The target, a TIGR01841 family phasin from Phyllobacteriaceae, poses a problem of mixed chemistry. Its binding site is a long helical surface where small alanines and larger nonpolar side chains alternate with polar and charged ones. A binder has to cover the greasy patches without stranding polar groups. The structures and binding outcomes here are all computer predictions, not measurements.

Target sequence: MMQSFEDTNKLGKEYMDSGLTSAAALSKGFQAIAVETTEFSKKSFETATAAVEKLVAAKSLDTAIEVQSDYAKQAYEAFVAEATKLSDLYADLVKDAYKPFESVVSKTV

Starting binder, two helices joined by a loop: DDDDDDDDLREELIRKLERNLEIAEAQLRFNKEMAKIAADNGFDEALKEYEALIEEIEELIEELEEFIEELQ

Computed backbone of the complex, before any changes:
């Protein structure tokens, strides 16, 4: 049967509150990603700068090749770790955005 | 030649940080609008969440601005 005027208004407010809460979860996830990418940029710059300093100090071709090889390995490993961490942050973002719907899923089980 | 490599890395990082700063400023405007909506409608818990986010975004903006200045 048709809900009362007060019940309809309450439902509308609850929907708006849920939407604002979901948007806050999205904002929180994006902020976490922004912080992570900033920290990665800083660490990557420090690593690259240290490699350049070692390269400048190199006294042989063999040493220079070793410095570049070590940096390449370190950069690759850091990139893989960052990609993994970002994937986890995006997965958390998606999960948190769907949290308002978890009660519906649990009732159908 | 070594200095050239370092300058290229620094310039690329500055450009990336400037993009991140633009994004953070857009996030700040969005979260301020959401906070206003929450306050106008009496959604106190949502408002508290957005106010905390605004503070965190402002701190990130300051960090980005300081880092960009340090690199220049």
């Amino acid at each position: 049967m048709m809900q009362s005027f007060e019940d309809t208004n309450k439902l509308g407010k609850e929907y708006m509150d849920s939407g604002l809460t979901s948007a806050a979860a999205l904002s929180k996830g994006f902020q976490a990603i922004a912080v992570e990418t900033t920290e990665f940029s800083k660490k990557s710059f420090e690593t690259a700068t240290a490699a350049v300093e070692k390269l400048v100090a190199a006294k042989s071709l063999d040493t220079a090749i070793e410095v570049q090889s070590d940096y390449a390995k370190q950069a690759y490993e850091a990139f893989v770790a960052e990609a993994t961490k970002l994937s986890d942050l995006y997965a958390d973002l998606v999960k948190d955005a769907y949290k308002p719907f978890e009660s519906v899923v649990s009732k159908t089980v | 030649d070594d200095d050239d490599d370092d300058d290229d890395l620094r310039e690329e990082l500055i450009r990336k940080l400037e993009r991140n700063l633009e994004i953070a400023e857009a996030q700040l405007r969005f979260n301020k609008e959401m906070a206003k909506i929450a306050a106008d409608n009496g959604f106190d818990e949502a408002l508290k969440e957005y106010e905390a986010l605004i503070e965190e975004i402002e701190e990130l903006i300051e960090e980005l601005e300081e880092f960009i200045e340090e690199l220049q």

Each variant mutates the running best, initially the starting binder. Residues belong to the binder unless marked as the target's.

Is the variant with p.Asp2Ile, p.Phe43Lys, p.Tyr50Phe and p.Glu63Asn a better binder than the running best?

Result: No, they are predicted to be on par. Ile2 still touches target Val56, Lys43 adds a salt bridge to target Asp17, and Asn63 removes a like-charge pairing with target Glu39. Phe50 keeps its packing but loses hydrogen bonds to the target backbone. Gains and losses may cancel, and the starting binder stays.

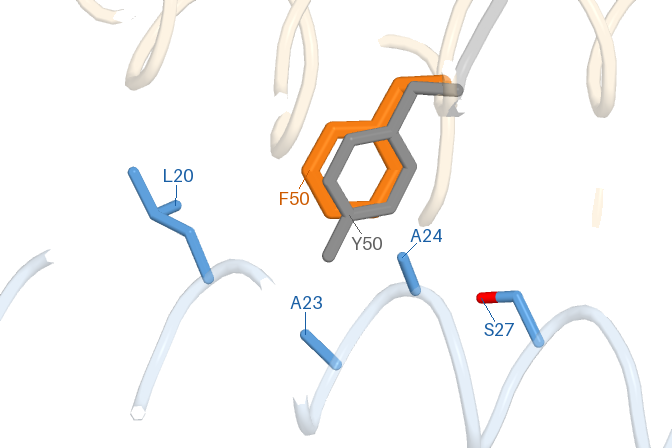
The p.Tyr50Phe mutation beside target Leu20, Ala23, Ala24 and Ser27, with the old side chain gray, the new one orange and target residues blue. Only one of the repeated predictions is pictured each time, with dashes for its possible hydrogen bonds; only those that persist from model to model count as bonds in the text.

Does p.Asp6Ile cost any binding?

Result: No, it gains predicted binding. Asp6, in the first helix, has no steady contact, whereas Ile6 rests against target Val52. Pairing two nonpolar side chains probably explains the gain. This variant becomes the running best.

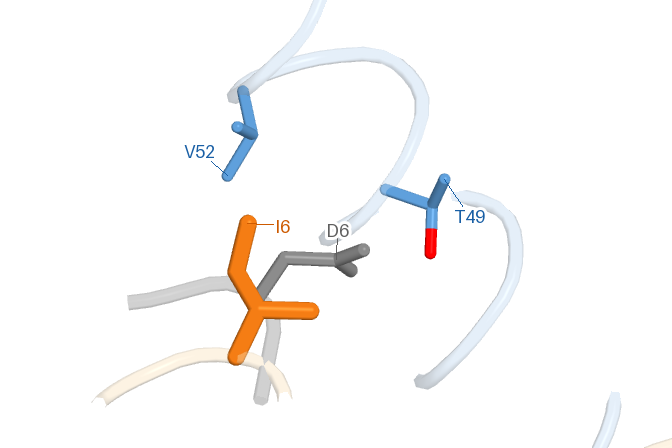
The p.Asp6Ile mutation near target Thr49 and Val52.

Would the binder bind better or worse after p.Tyr50Leu?

Result: Far worse, the model predicts. Tyr50, in the second helix, covers target Leu20, Ala23 and Ala24 and hydrogen-bonds to the backbone there. Leucine retains only the contact with target Ala24. Since phenylalanine kept all the packing, this patch seems to need a broad ring.

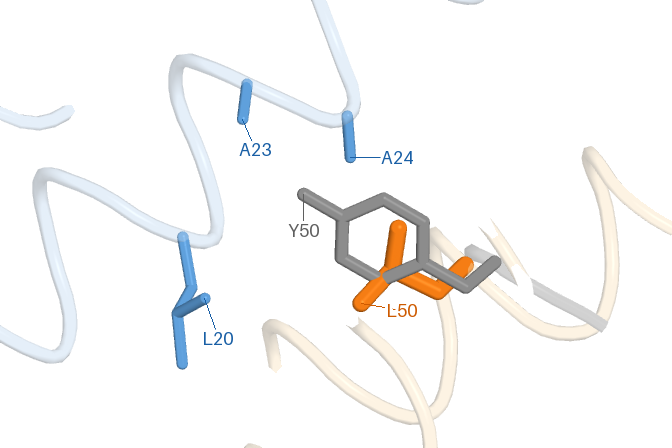
The p.Tyr50Leu mutation beside target Leu20, Ala23 and Ala24.

What does p.Leu60Glu do to the strength of the complex?

Result: It is predicted to weaken it. Leu60 grazes target Gln31, Ala34, Val35 and Thr38. Glutamate hydrogen-bonds to target Gln31, but that apparently does not repay placing a charge by a largely nonpolar patch.

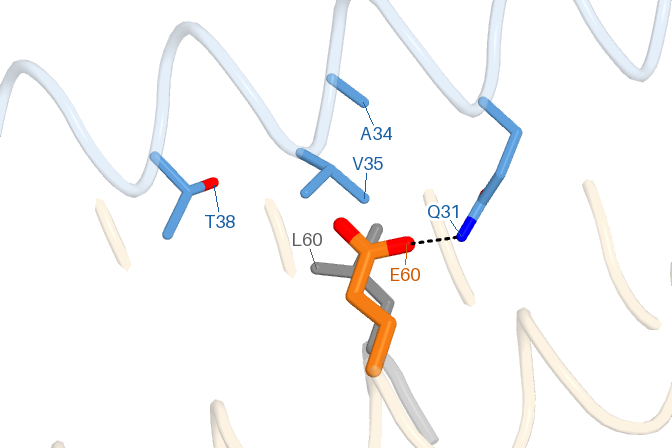
The p.Leu60Glu mutation near target Gln31, Ala34, Val35 and Thr38.

Should we expect p.Leu13His, p.Ala38Leu, p.Tyr50Leu and p.Leu53Val to boost binding?

Result: No, expect a steep decline. The model cannot place this variant reliably, so its contacts are unknown. Leu13 previously lay against target Phe45, and Leu53 against target Ala24, Ser27 and Lys28. Leu50, already damaging alone, is a likely contributor.

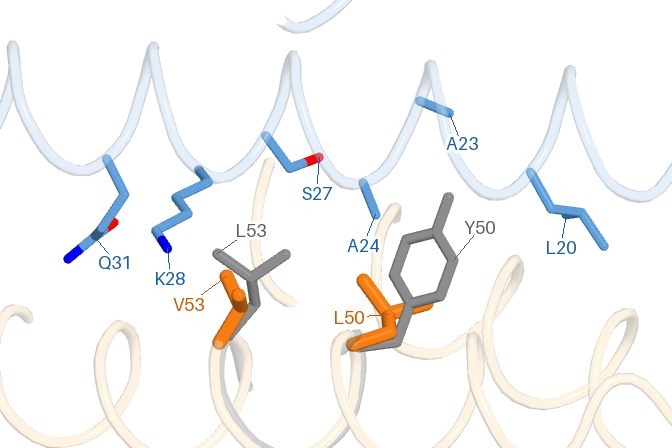
The p.Leu53Val and p.Tyr50Leu mutations, laid onto the earlier pose, along the target from Leu20 to Gln31.

Does the variant with p.Asp5Ile, p.Asn20Ile and p.Ile57Trp outperform the running best?

Result: No, it is predicted to be a much poorer binder. No dependable pose emerges. Asp5 and Asn20 had no steady contacts, and Ile57 only brushed target Gln31. Bulky tryptophan might crowd that spot, but the mutations cannot be separated.

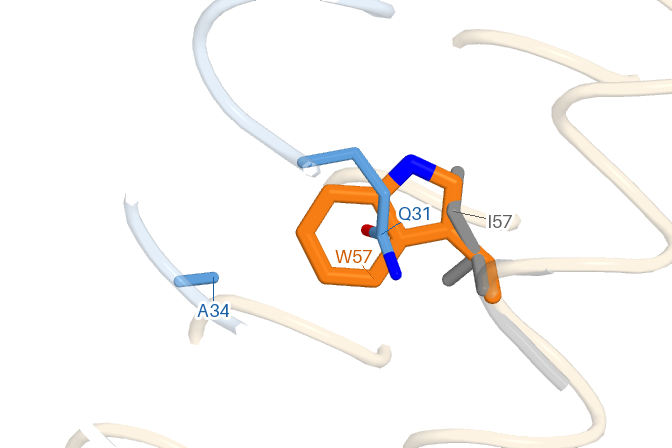
The p.Ile57Trp mutation, laid onto the earlier pose, near target Gln31 and Ala34.

Is any binding sacrificed with p.Ile6Val, p.Asn31Asp, p.Leu53Met and p.Leu60Met?

Result: Yes, much of the predicted binding is lost. The shorter Val6 hardly reaches target Val52, and Asp31 gives up the hydrogen bond from Asn31 to target Ser27. Both methionines pack against the target, so positions 6 and 31 are plausible, unproven culprits.

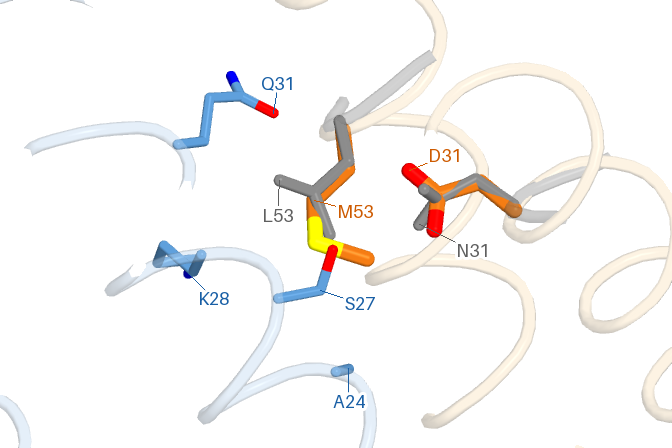
The p.Leu53Met and p.Asn31Asp mutations near target Ala24, Ser27, Lys28 and Gln31.

Is binding better or worse after p.Asn31Tyr?

Result: Worse, by prediction. Tyrosine trades the hydrogen bond with target Ser27 for packing and a bond to target Gln31. Meanwhile Tyr50 loses touch with target Ala23, suggesting that the larger residue disturbs the fit nearby.

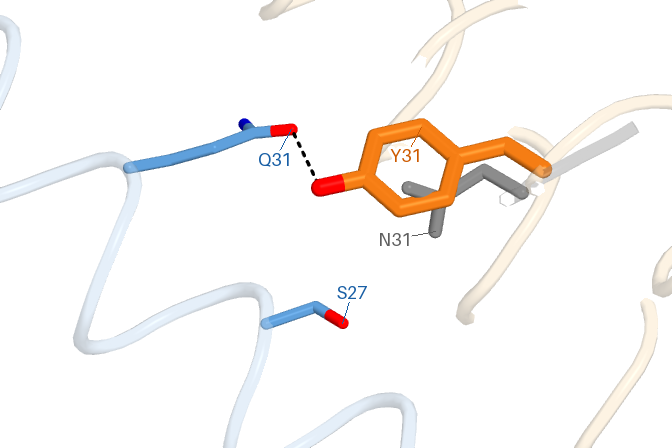
The p.Asn31Tyr mutation beside target Ser27 and Gln31.

How does p.Ile57Pro affect the strength of the complex?

Result: It greatly weakens the modelled complex. Pro57 sits more snugly against target Gln31, but the Glu56 backbone loses its hydrogen bond to that residue, and Leu53 leaves target Ser27. Proline lacks an amide hydrogen and probably distorts the middle of the second helix.

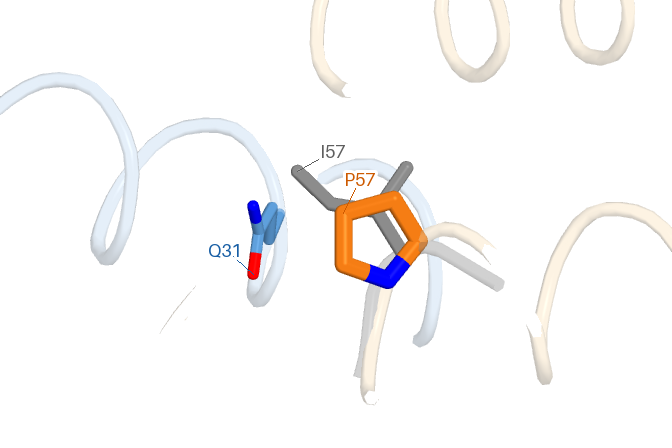
The p.Ile57Pro mutation beside target Gln31.

Is a boost in binding likely from p.Asn31Gln?

Result: No, expect a decline. Glutamine preserves the hydrogen bond to target Ser27, and other residues even gain packing, so the contacts do not explain the loss. Its extra length may fit less comfortably.

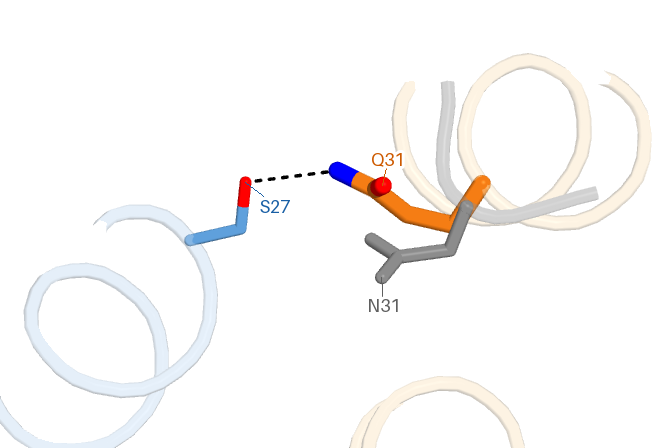
The p.Asn31Gln mutation beside target Ser27.

Do p.Glu49Arg, p.Leu53Ala and p.Phe67Glu make a better binder than the running best?

Result: No, the prediction is a poorer one. Arg49 leans on target Thr21 and Ala24, and Glu67 adds a salt bridge to target Lys42. However, Ala53 abandons leucine's packing on target Ala24, Ser27 and Lys28, and Leu71 leaves target Phe45. The lost packing may outweigh the additions.

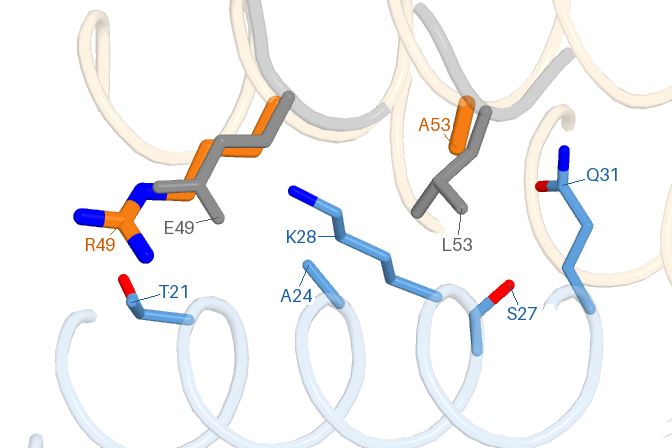
The p.Leu53Ala and p.Glu49Arg mutations near target Thr21, Ala24, Ser27, Lys28 and Gln31.

Do p.Lys16Asp, p.Ala24Ser and p.Ala46Pro cost any binding?

Result: No, predicted binding improves. Pro46 packs against target Leu20, which alanine only skimmed, and sits near the start of the second helix, where proline is usually tolerated. Asp16 just reaches target Ser41, while Ser24 makes no steady contact. No single mutation can claim the credit, and all three enter the running best.

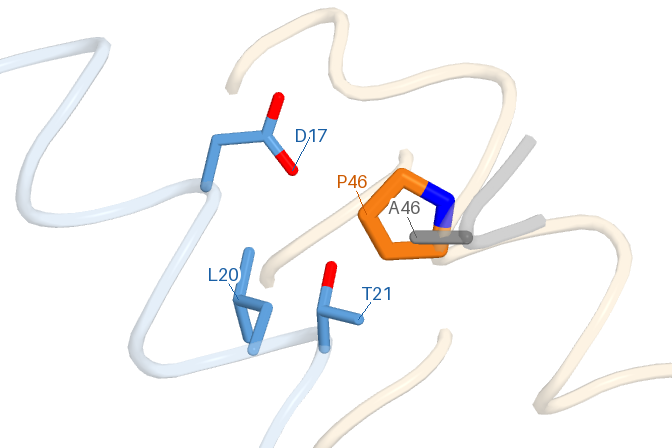
The p.Ala46Pro mutation near target Asp17, Leu20 and Thr21.

Would the binder do better or worse with p.Asp2Asn, p.Phe43His and p.Glu56Asp?

Result: Neither, predicted binding is similar. In the loop, His43 keeps phenylalanine's contacts with target Lys13, Met16, Asp17 and Leu20, adding a hydrogen bond to that aspartate. Asn2 and Asp56 preserve their predecessors' contacts. The running best is unchanged.

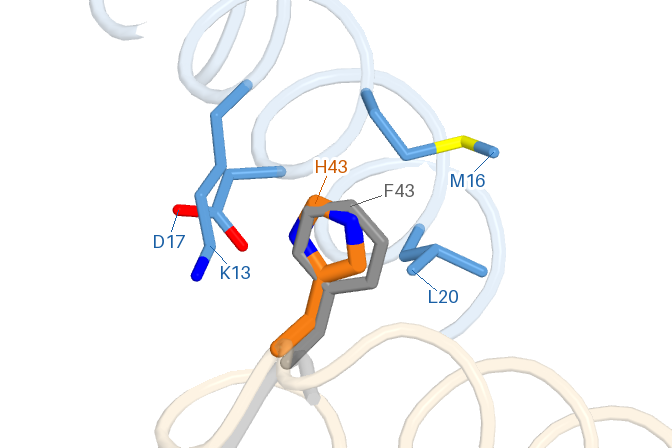
The p.Phe43His mutation beside target Lys13, Met16, Asp17 and Leu20.

What do p.Phe43Trp, p.Glu56Leu and p.Leu60Phe do to the complex?

Result: They weaken predicted binding. Phe60 spreads over more of the target than leucine did, but Trp43 loses target Asp17, and Leu56 loses the backbone hydrogen bond to target Gln31. Extra nonpolar bulk does not seem to compensate.

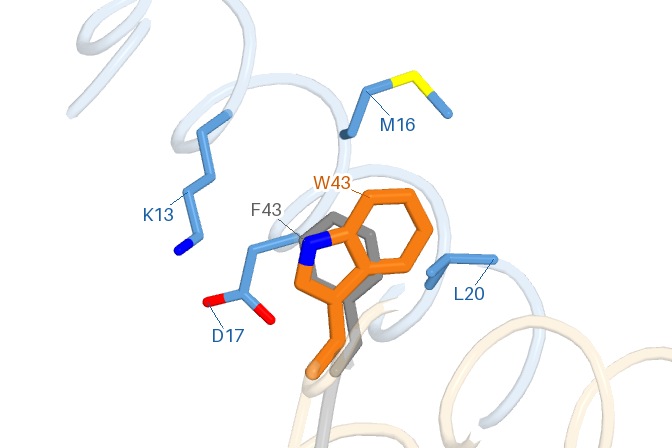
The p.Phe43Trp mutation near target Lys13, Met16, Asp17 and Leu20.

Can we expect a boost from p.Leu13Phe, p.Ala38Phe, p.Glu49Ala and p.Glu56Ile?

Result: No, expect a large drop. The model finds no trustworthy placement. Leu13 had fitted against target Ser41 and Phe45, and Ala38 lay close to target Leu20. Larger rings could crowd either spot, though the other two mutations may also matter.

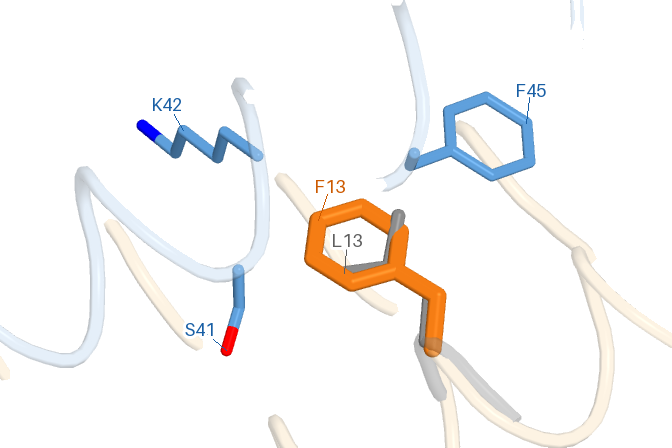
The p.Leu13Phe mutation, laid onto the earlier pose, near target Ser41, Lys42 and Phe45.

Is the p.Gln27Val version a better binder than the running best?

Result: No, it is predicted to be poorer. Gln27 makes only glancing contact with target Phe30, and valine makes no steady contact. That small difference explains little, but valine's weak preference for helices may contribute.

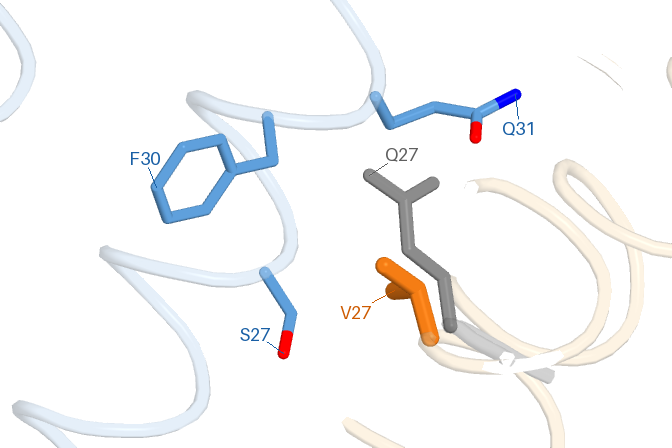
The p.Gln27Val mutation near target Ser27, Phe30 and Gln31.

Do p.Asn20Ile, p.Phe43His, p.Glu56Asp and p.Phe67Asp cost anything in binding?

Result: No, they bring a predicted gain. Ile20 replaces a hydrogen bond to target Thr38 with packing on target Thr37 and Thr38, whose methyl groups suit a nonpolar partner. Asp67 swaps packing on target Lys42 for a salt bridge. His43 again bonds to target Asp17, and Asp56 keeps its backbone bond. Those two appeared earlier in a neutral variant, hinting that positions 20 and 67 matter more, though neither is isolated. All four are carried forward.

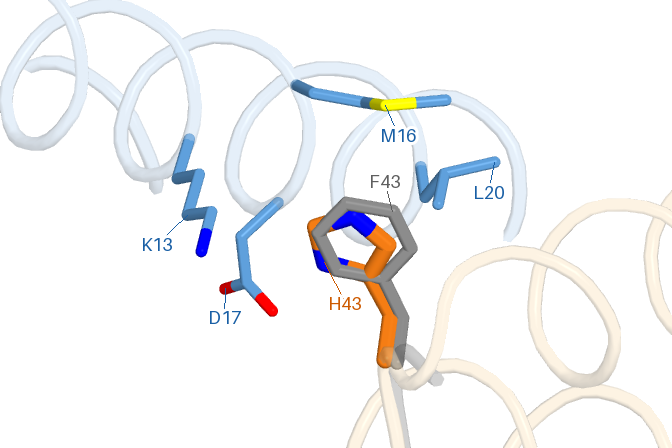
The p.Phe43His mutation with target Lys13, Met16, Asp17 and Leu20.

Would binding be better or worse after p.Tyr50Phe alone?

Result: Neither, it should be similar in the model. Phenylalanine forfeits the hydrogen bonds to the target backbone but still covers target Leu20, Ala23 and Ala24. The ring therefore appears to matter more than the hydroxyl. Tyr50 stays.

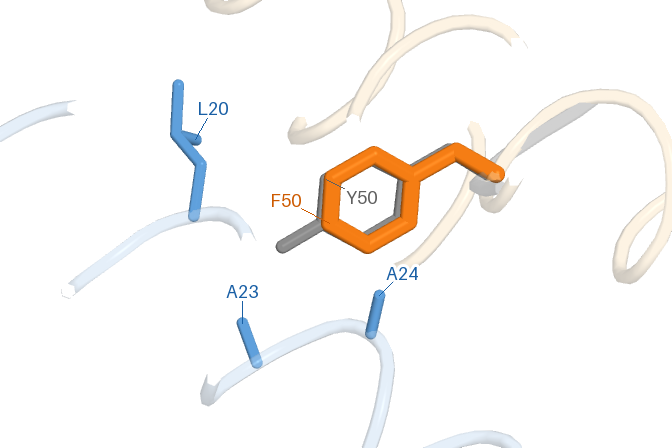
The p.Tyr50Phe mutation with target Leu20, Ala23 and Ala24.

The best design overall carries p.Asp6Ile, p.Lys16Asp, p.Asn20Ile, p.Ala24Ser, p.Phe43His, p.Ala46Pro, p.Glu56Asp and p.Phe67Asp. It is predicted to bind far better than the starting binder, with a confidently modelled interface.

Final sequence: DDDDDIDDLREELIRDLERILEISEAQLRFNKEMAKIAADNGHDEPLKEYEALIEDIEELIEELEEDIEELQ

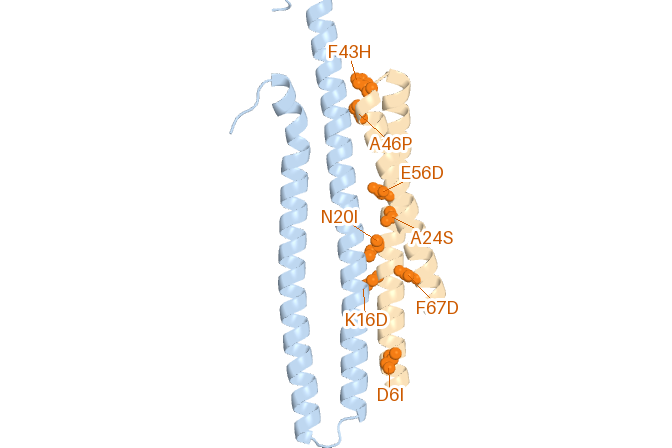
The final complex, with the target pale blue, the binder pale orange and side chains that differ from the start as orange spheres.

For this target, the predictions favor well-fitted nonpolar contacts along the helical surface, with a few polar partners. The clearest preferences are an aromatic ring at binder position 50 over target Leu20, Ala23 and Ala24, isoleucine at 6 against target Val52, and asparagine at 31 facing target Ser27. Leucines at 13, 53 and 60 supply further packing. With support only from combined mutations, the predictions also favor Ile20 against the target's threonines, Pro46 against target Leu20, His43 beside target Asp17, and Asp67 opposite target Lys42.

They disfavor leucine at 50, larger side chains at 31, glutamate at 60, valine at 27 and proline in the middle of the second helix. An added hydrogen bond or salt bridge does not by itself ensure better predicted binding, especially when packing is lost.